# Exploring a minibinder's interface with a ubiquitin-like domain

The target is a ubiquitin-like domain-containing protein from Bacillota: MSKIYLEVQVPGNAKTYEFAADSAMSVSKVKKQFIAQISAVEGREIFADPGQVLFCSKGLEGLLQDGEILGEVGVRSGDTIILL

The starting design is a 93-residue minibinder: DLIDIEMKKDKDGNLTVIIRASKKKKSVGEILFKSLKNIFKGLEKQGLNINVSLEILDDDDDDGDDDDEFSLQEVVDIIQNVVSIVKKIFGLN

Folding the sequences together gives this model.
Amino acid sequence: MSKIYLEVQVPGNAKTYEFAADSAMSVSKVKKQFIAQISAVEGREIFADPGQVLFCSKGLEGLLQDGEILGEVGVRSGDTIILL
Amino acid sequence: DLIDIEMKKDKDGNLTVIIRASKKKKSVGEILFKSLKNIFKGLEKQGLNINVSLEILDDDDDDGDDDDEFSLQEVVDIIQNVVSIVKKIFGLN
Repeated sequence: MSKIYLEVQVPGNAKTYEFAADSAMSVSKVKKQFIAQISAVEGREIFADPGQVLFCSKGLEGLLQDGEILGEVGVRSGDTIILL
Repeated sequence: DLIDIEMKKDKDGNLTVIIRASKKKKSVGEILFKSLKNIFKGLEKQGLNINVSLEILDDDDDDGDDDDEFSLQEVVDIIQNVVSIVKKIFGLN
């Protein structure tokens, strides 16, 4: 298990967060965890349907698919994720 | 232009955000639609009702190989701008 730290940009509330993830986790699982943490920090729901949120890598310049594994697709510590 | 955002209040005070995208920017338009709809529907729990619609503009011009332009930064910039305007309309910070 490899812990990585990601910058998570959320254009919908114009904020950026730093969250930890395990690089062995799937995009879908990490996405849901990040959204839950953001909702807790903000005290409200940012997205009506977390499952429909797009998980984007700025460094890879693209959308990641729910079934992909972070480390396998090339997400590294210090990378920027954008939640749309 | 290729992406146009229009905002209208109806007679009941509901806000509608209309995304107009040329076929050259269809993927950007679709991502904006899905993302803004999800975000604004989340605001429904705060008592705001914001409708989002997408219109893909019919351009009968021939297709060029660069018609399918996609820029993640363009999507981010547009969403941030739209959300900022909506916040000002409803007096949010």

The target site combines hydrophobic strand residues (L54, C56, L63, I82 and L84) with loops around P11–G12 and R44–D49. At the outset, binder helix 1 meets L54, L84 and F47–D49, while helix 2 covers C56, I82, L84 and P11–G12. All structures and outcomes here are computational predictions, with no experiment behind them.

## Candidate 1: I39N+I79V

What happens when isoleucines in helices 1 and 2 become asparagine and valine?

Prediction: The candidate ranks higher and becomes the parent. Binder V79 keeps the contact with target P11 and adds L84, while N39 only grazes target F47, where isoleucine rested. Elsewhere, binder K41 forms a salt bridge with target D49, and binder K87 hydrogen-bonds to the target's G12 backbone. The smaller valine may let helix 2 settle better, though neither mutation is tested alone.

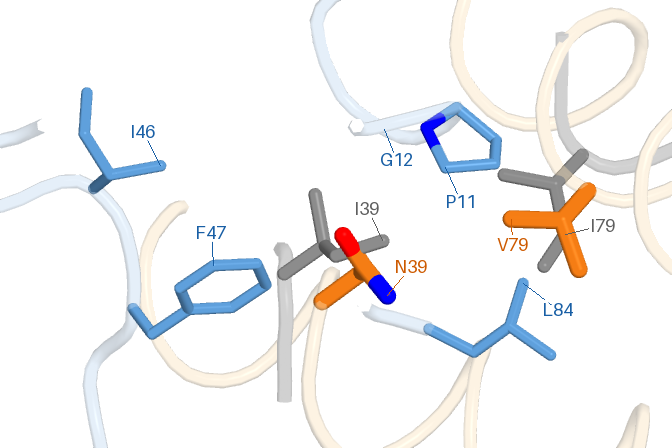
I79V and I39N near target P11, G12, F47 and L84, with old side chains gray, new ones orange and target residues blue. The close-ups each come from a single predicted structure, whose polar contacts are dashed; only those that persist from model to model count as bonds in the text.

## Candidate 2: E30I+Q46E

Does moving a negative charge along helix 1 matter?

Prediction: The ranking is about the same, so the parent stays. Neither position touches the target steadily, before or after. Binder K41 loses its salt bridge to target D49, suggesting that this pairing is dispensable.

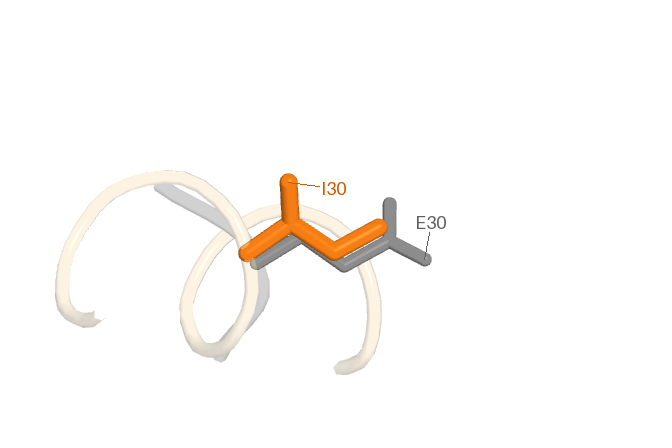
E30I, with no target residue near enough to draw.

## Candidate 3: I31V+Q80K

How about a shorter side chain on helix 1 and a lysine on helix 2?

Prediction: Modelled binding is essentially unchanged, and the parent is kept. Binder V31 reaches target L63 as isoleucine does. Binder K80 retains glutamine's contact with target P11 but gives up A14, at no evident net cost.

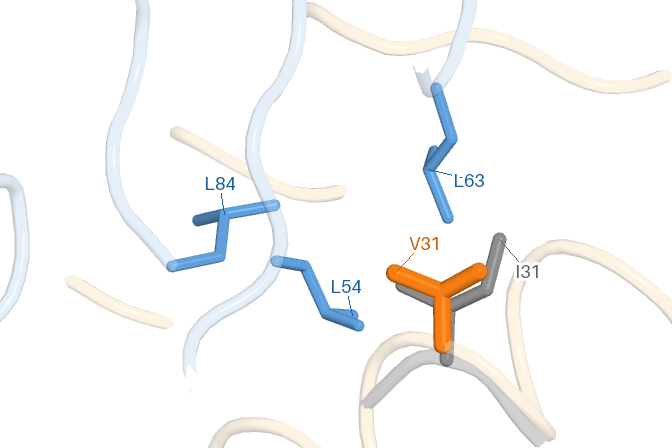
I31V beside target L54, L63 and L84.

## Candidate 4: I31L+F70K+V79R

What if leucine enters helix 1 while positive charges enter the binder's loop and helix 2?

Prediction: This candidate ranks far lower and is dropped. It cannot be placed reliably on the target, so its contacts are unknown. In the parent, V79 lies against target P11 and L84. A long, charged arginine plausibly suits that nonpolar spot poorly, although the other mutations, both near target L63, may contribute.

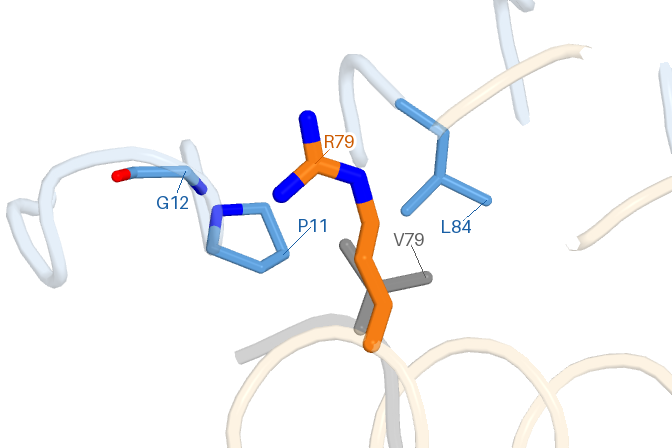
V79R with target P11, G12 and L84.

## Candidate 5: S35A+Q80K

What comes of pairing K80 with the removal of a hydroxyl from helix 1?

Prediction: Binding is predicted to be much weaker, so the parent stands. Binder A35 still meets target L84, and K80 still meets target P11, but binder V75 and V79 lose L84 and P11, respectively. Since Q80K is tolerated in candidate 3, suspicion falls on S35A or the combination.

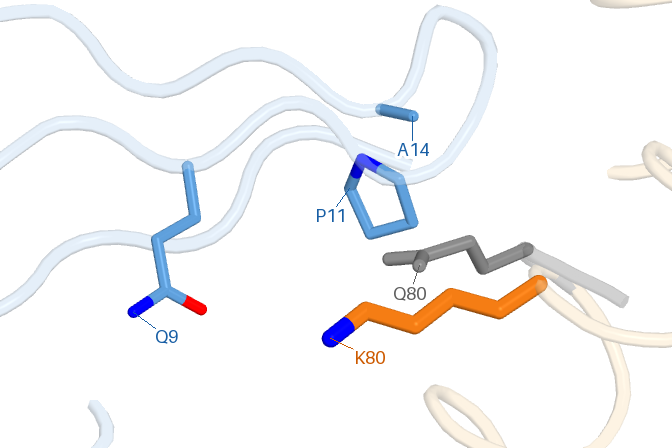
Q80K near target Q9, P11 and A14.

## Candidate 6: S35G+K41E+V83M

How do a glycine and a charge reversal in helix 1 combine with methionine in helix 2?

Prediction: The candidate ranks about level with the parent, which stays. Binder G35 only brushes target L84, E41 forfeits the salt bridge to target D49, and M83 takes over valine's contact with target G12. New contacts from binder K34 to target L54 and binder N38 to target Q52 may offset the losses.

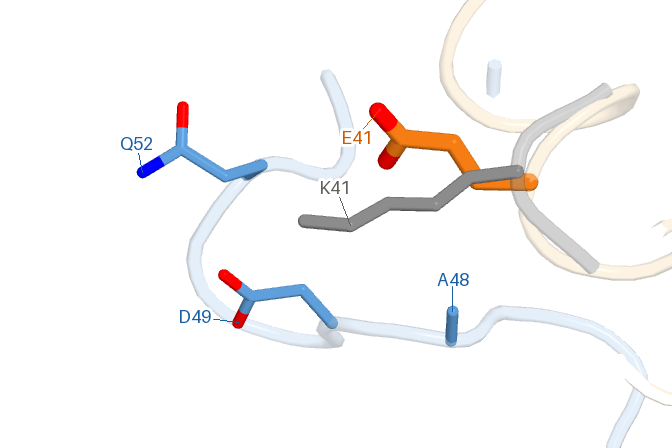
K41E alongside target A48, D49 and Q52.

## Candidate 7: L72D+Q80Y

What do aspartate and tyrosine do on helix 2?

Prediction: The pair is expected to hurt substantially and is discarded. No dependable bound arrangement emerges. The parent's L72 nestles against target C56, E61 and I82, so aspartate would put a negative charge beside both nonpolar side chains and another acid. That is a likely cause, though Q80Y is not cleared.

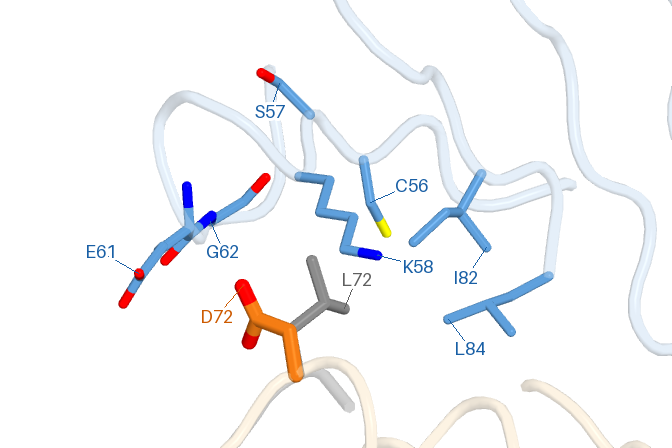
L72D laid onto the parent's pose, among target C56, K58, E61 and I82.

## Candidate 8: N39M+K45I+Q80Y

What if three polar side chains on the helices become more hydrophobic?

Prediction: The modelled interaction gets weaker, and the parent remains. Binder M39 rests more fully on target G12 and L84, but I45 loses lysine's contact with target A48, and Y80 loses target A14. Binder L72 and V75 also part from target I82 and L84. The local gain may come at the expense of helix 2's fit.

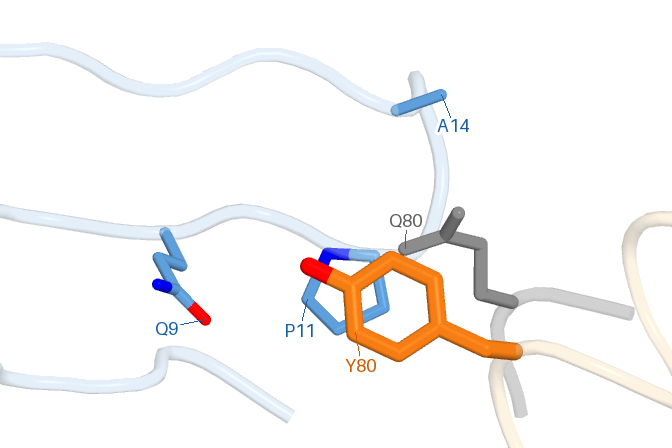
Q80Y near target Q9, P11 and A14.

## Candidate 9: I31V+V83M

How do these two previously tried mutations behave together?

Prediction: They are expected to help, and both carry forward into the new parent. Binder V31 lightly touches target L54, L63 and L84, where isoleucine leaned on L63, and M83 stays against target G12. Binder K41's salt bridge disappears. These contacts do not explain the gain, and each mutation has already appeared in a neutral combination.

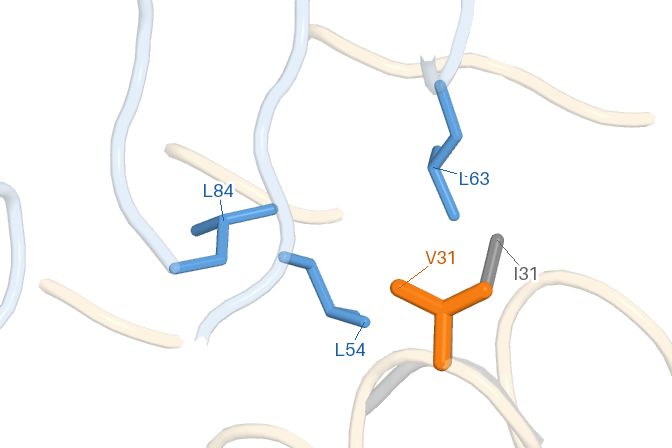
I31V with target L54, L63 and L84.

## Candidate 10: K41R+L72A+Q73T

What follows from arginine on helix 1 and two smaller residues early in helix 2?

Prediction: The candidate ranks lower and is not kept. Binder R41 makes a salt bridge with target D49, while T73, like glutamine, only skims target K58. Binder A72 touches K58 and hydrogen-bonds through its backbone to target E61, but lacks leucine's hold on C56 and I82. Losing that hydrophobic contact probably outweighs the polar gains.

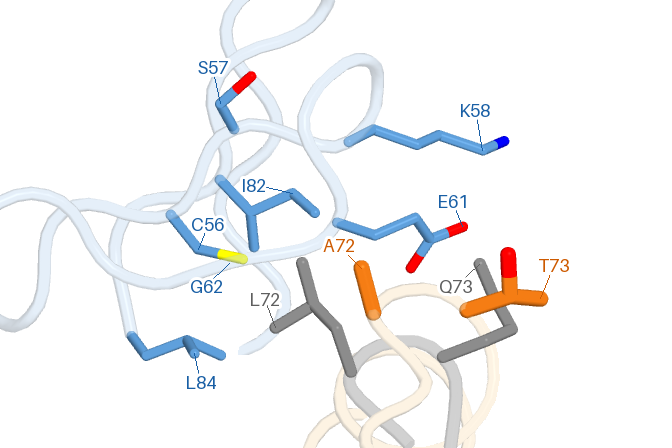
L72A and Q73T among target C56, K58, E61 and I82.

## Candidate 11: D1S+G42A+I78L

What is the effect of changing the N-terminus and one residue in each helix?

Prediction: This design is predicted to bind more tightly and becomes the parent. Binder G42 only grazed target A48, whereas A42 sits against target F47. Binder positions 1 and 78 make no steady target contact in either form. Alanine is the likeliest contributor, since it offers a methyl group to the aromatic ring and favors a helix, but its effect is not isolated.

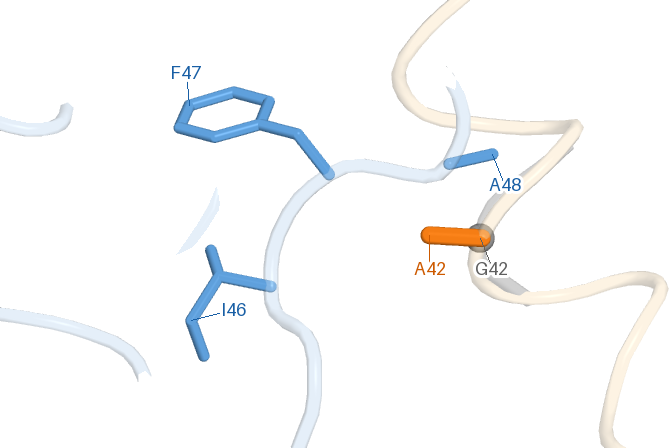
G42A beside target I46, F47 and A48.

## Candidate 12: A42W+K45F

How does the same target loop respond to two aromatic residues on helix 1?

Prediction: The modelled interaction gets much weaker, leaving the parent in place. Binder W42 meets target R44 and I46 instead of F47. Binder F45 loses lysine's salt bridge with target E45 and its contact with target A48. Excess bulk, lost charge pairing or both could be responsible.

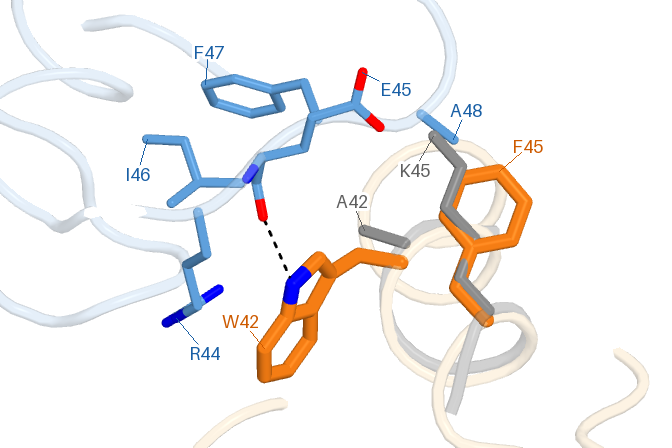
A42W and K45F along target R44 through A48.

## Candidate 13: S35V+F70V+Q80V

What if valine goes into each helix and the binder's loop?

Prediction: Weaker binding is expected, so the parent is retained. Binder V35 still touches target L84, but V70 lacks phenylalanine's contact with target L63, and V80 keeps target P11 without A14. Valine may be too short at those two positions. New hydrogen bonds from binder N38 to the target's A48 backbone apparently do not compensate.

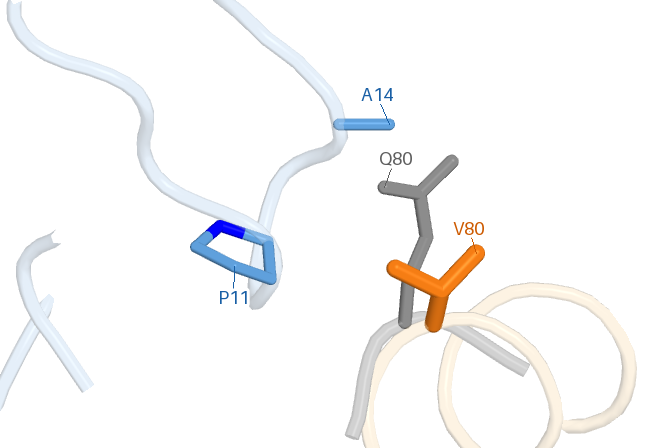
Q80V next to target P11 and A14.

## Candidate 14: S35F+N38E+K87S

What happens with a ring and an acid on helix 1, plus serine on helix 2?

Prediction: The candidate ranks far lower and is set aside. Binder N38's hydrogen bond to the target's D49 backbone gives way to a glutamate near that acidic residue, which probably repels it. Binder S87 loses the hydrogen bond to target G12. Although F35 touches target G12 as well as L84, binder A42 and V75 lose target F47 and L84, respectively.

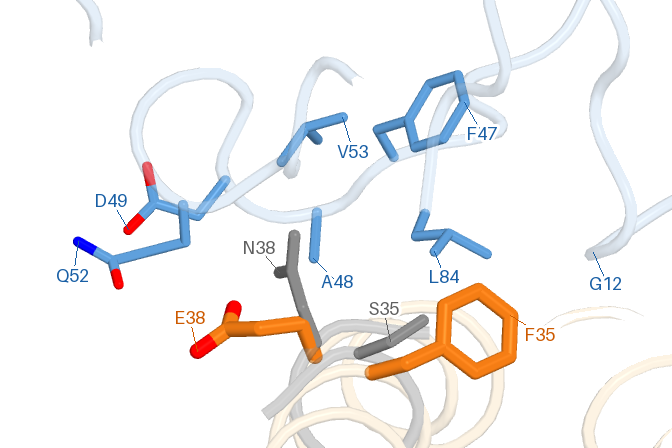
N38E and S35F near target G12, F47, D49 and L84.

## Candidate 15: V31A+K34Q+F70V

How does trimming two hydrophobic residues and neutralizing a helix 1 lysine play out?

Prediction: These mutations are expected to hurt and are not adopted. Binder A31 and V70 both lose target L63, while Q34 trades contact with target L54 for a hydrogen bond to the target's Q52 backbone. As in candidate 13, reduced coverage of L63 is a plausible cost.

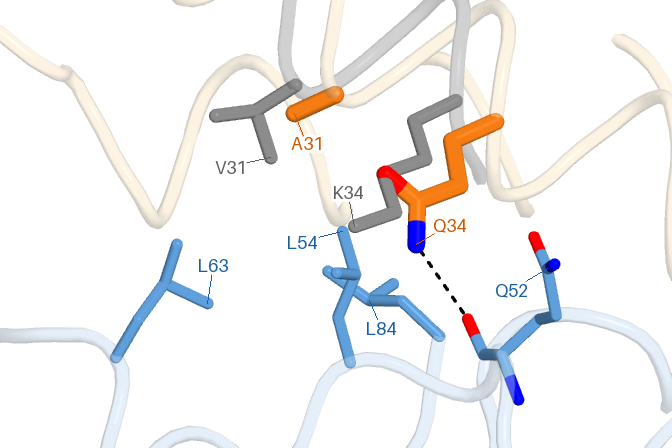
K34Q and V31A with target Q52, L54, L63 and L84.

## Candidate 16: V31L+V79F

What about enlarging a hydrophobic side chain on each helix?

Prediction: The candidate is predicted to bind much more weakly, so the parent holds. Binder L31 adds target L54 and F79 adds target G12, yet binder A42, K45 and F70 lose their contacts with target F47, A48 and L63, respectively. The extra bulk may shift the helices enough to disturb the rest of the interface.

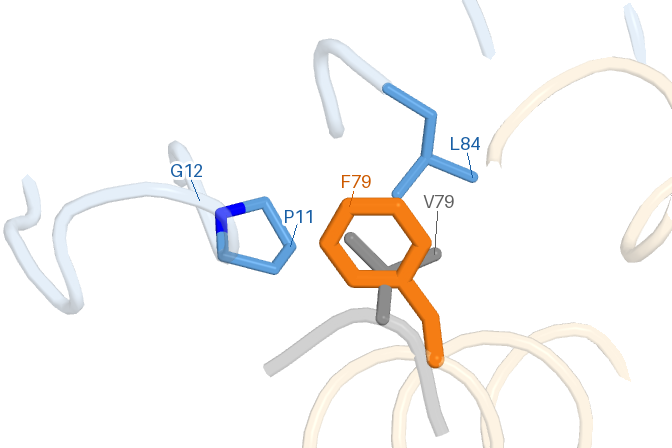
V79F beside target P11, G12 and L84.

## The final design

Candidate 11 is the overall best, carrying D1S+I31V+I39N+G42A+I78L+I79V+V83M. It ranks far higher than the start, and its interface is predicted with confidence.

Its sequence is: SLIDIEMKKDKDGNLTVIIRASKKKKSVGEVLFKSLKNNFKALEKQGLNINVSLEILDDDDDDGDDDDEFSLQEVVDLVQNVMSIVKKIFGLN

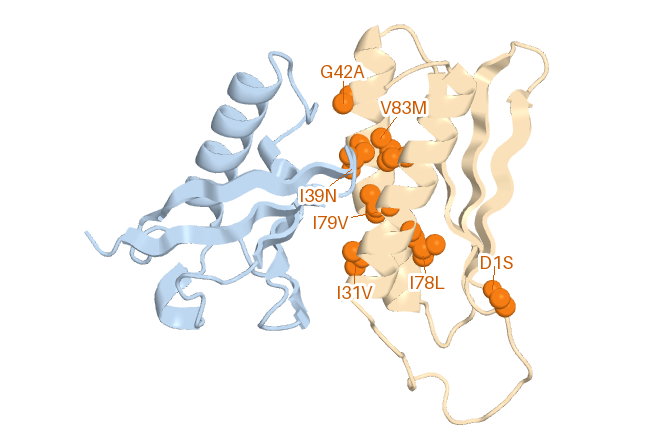
The whole final complex, with the target pale blue, the binder pale orange and side chains that differ from the start as orange spheres.

## What this target wants from a binder

The predictions favor a hydrophobic face of carefully sized side chains on helix 2. Binder L72 covers target C56, E61 and I82, while V75, V76 and V79 together cover target L84, I82 and P11. Further along, binder Q80 meets target P11 and A14, and M83 and K87 engage target G12 through packing and a backbone hydrogen bond.

On helix 1, they favor compact residues: V31 against target L63, S35 against target L84 and A42 against target F47. Glycine at binder position 35 is tolerated in one combination, whereas every candidate with alanine, valine or phenylalanine there ranks lower. Binder K34 and the loop's aromatic F70 cover target L54 and L63. Facing the target's acidic loop, the binder keeps a neutral hydrogen-bonding N38 by D49 and a positive K45 paired with E45.

The predictions argue against charge at binder positions 72 and 79, an acid at 38, large rings at 42 and 79, and shortening F70 or L72. Because the mutations come in groups, each of these preferences is an inference. Judge any new contact by what happens across the whole interface, since a local gain here often comes with losses elsewhere.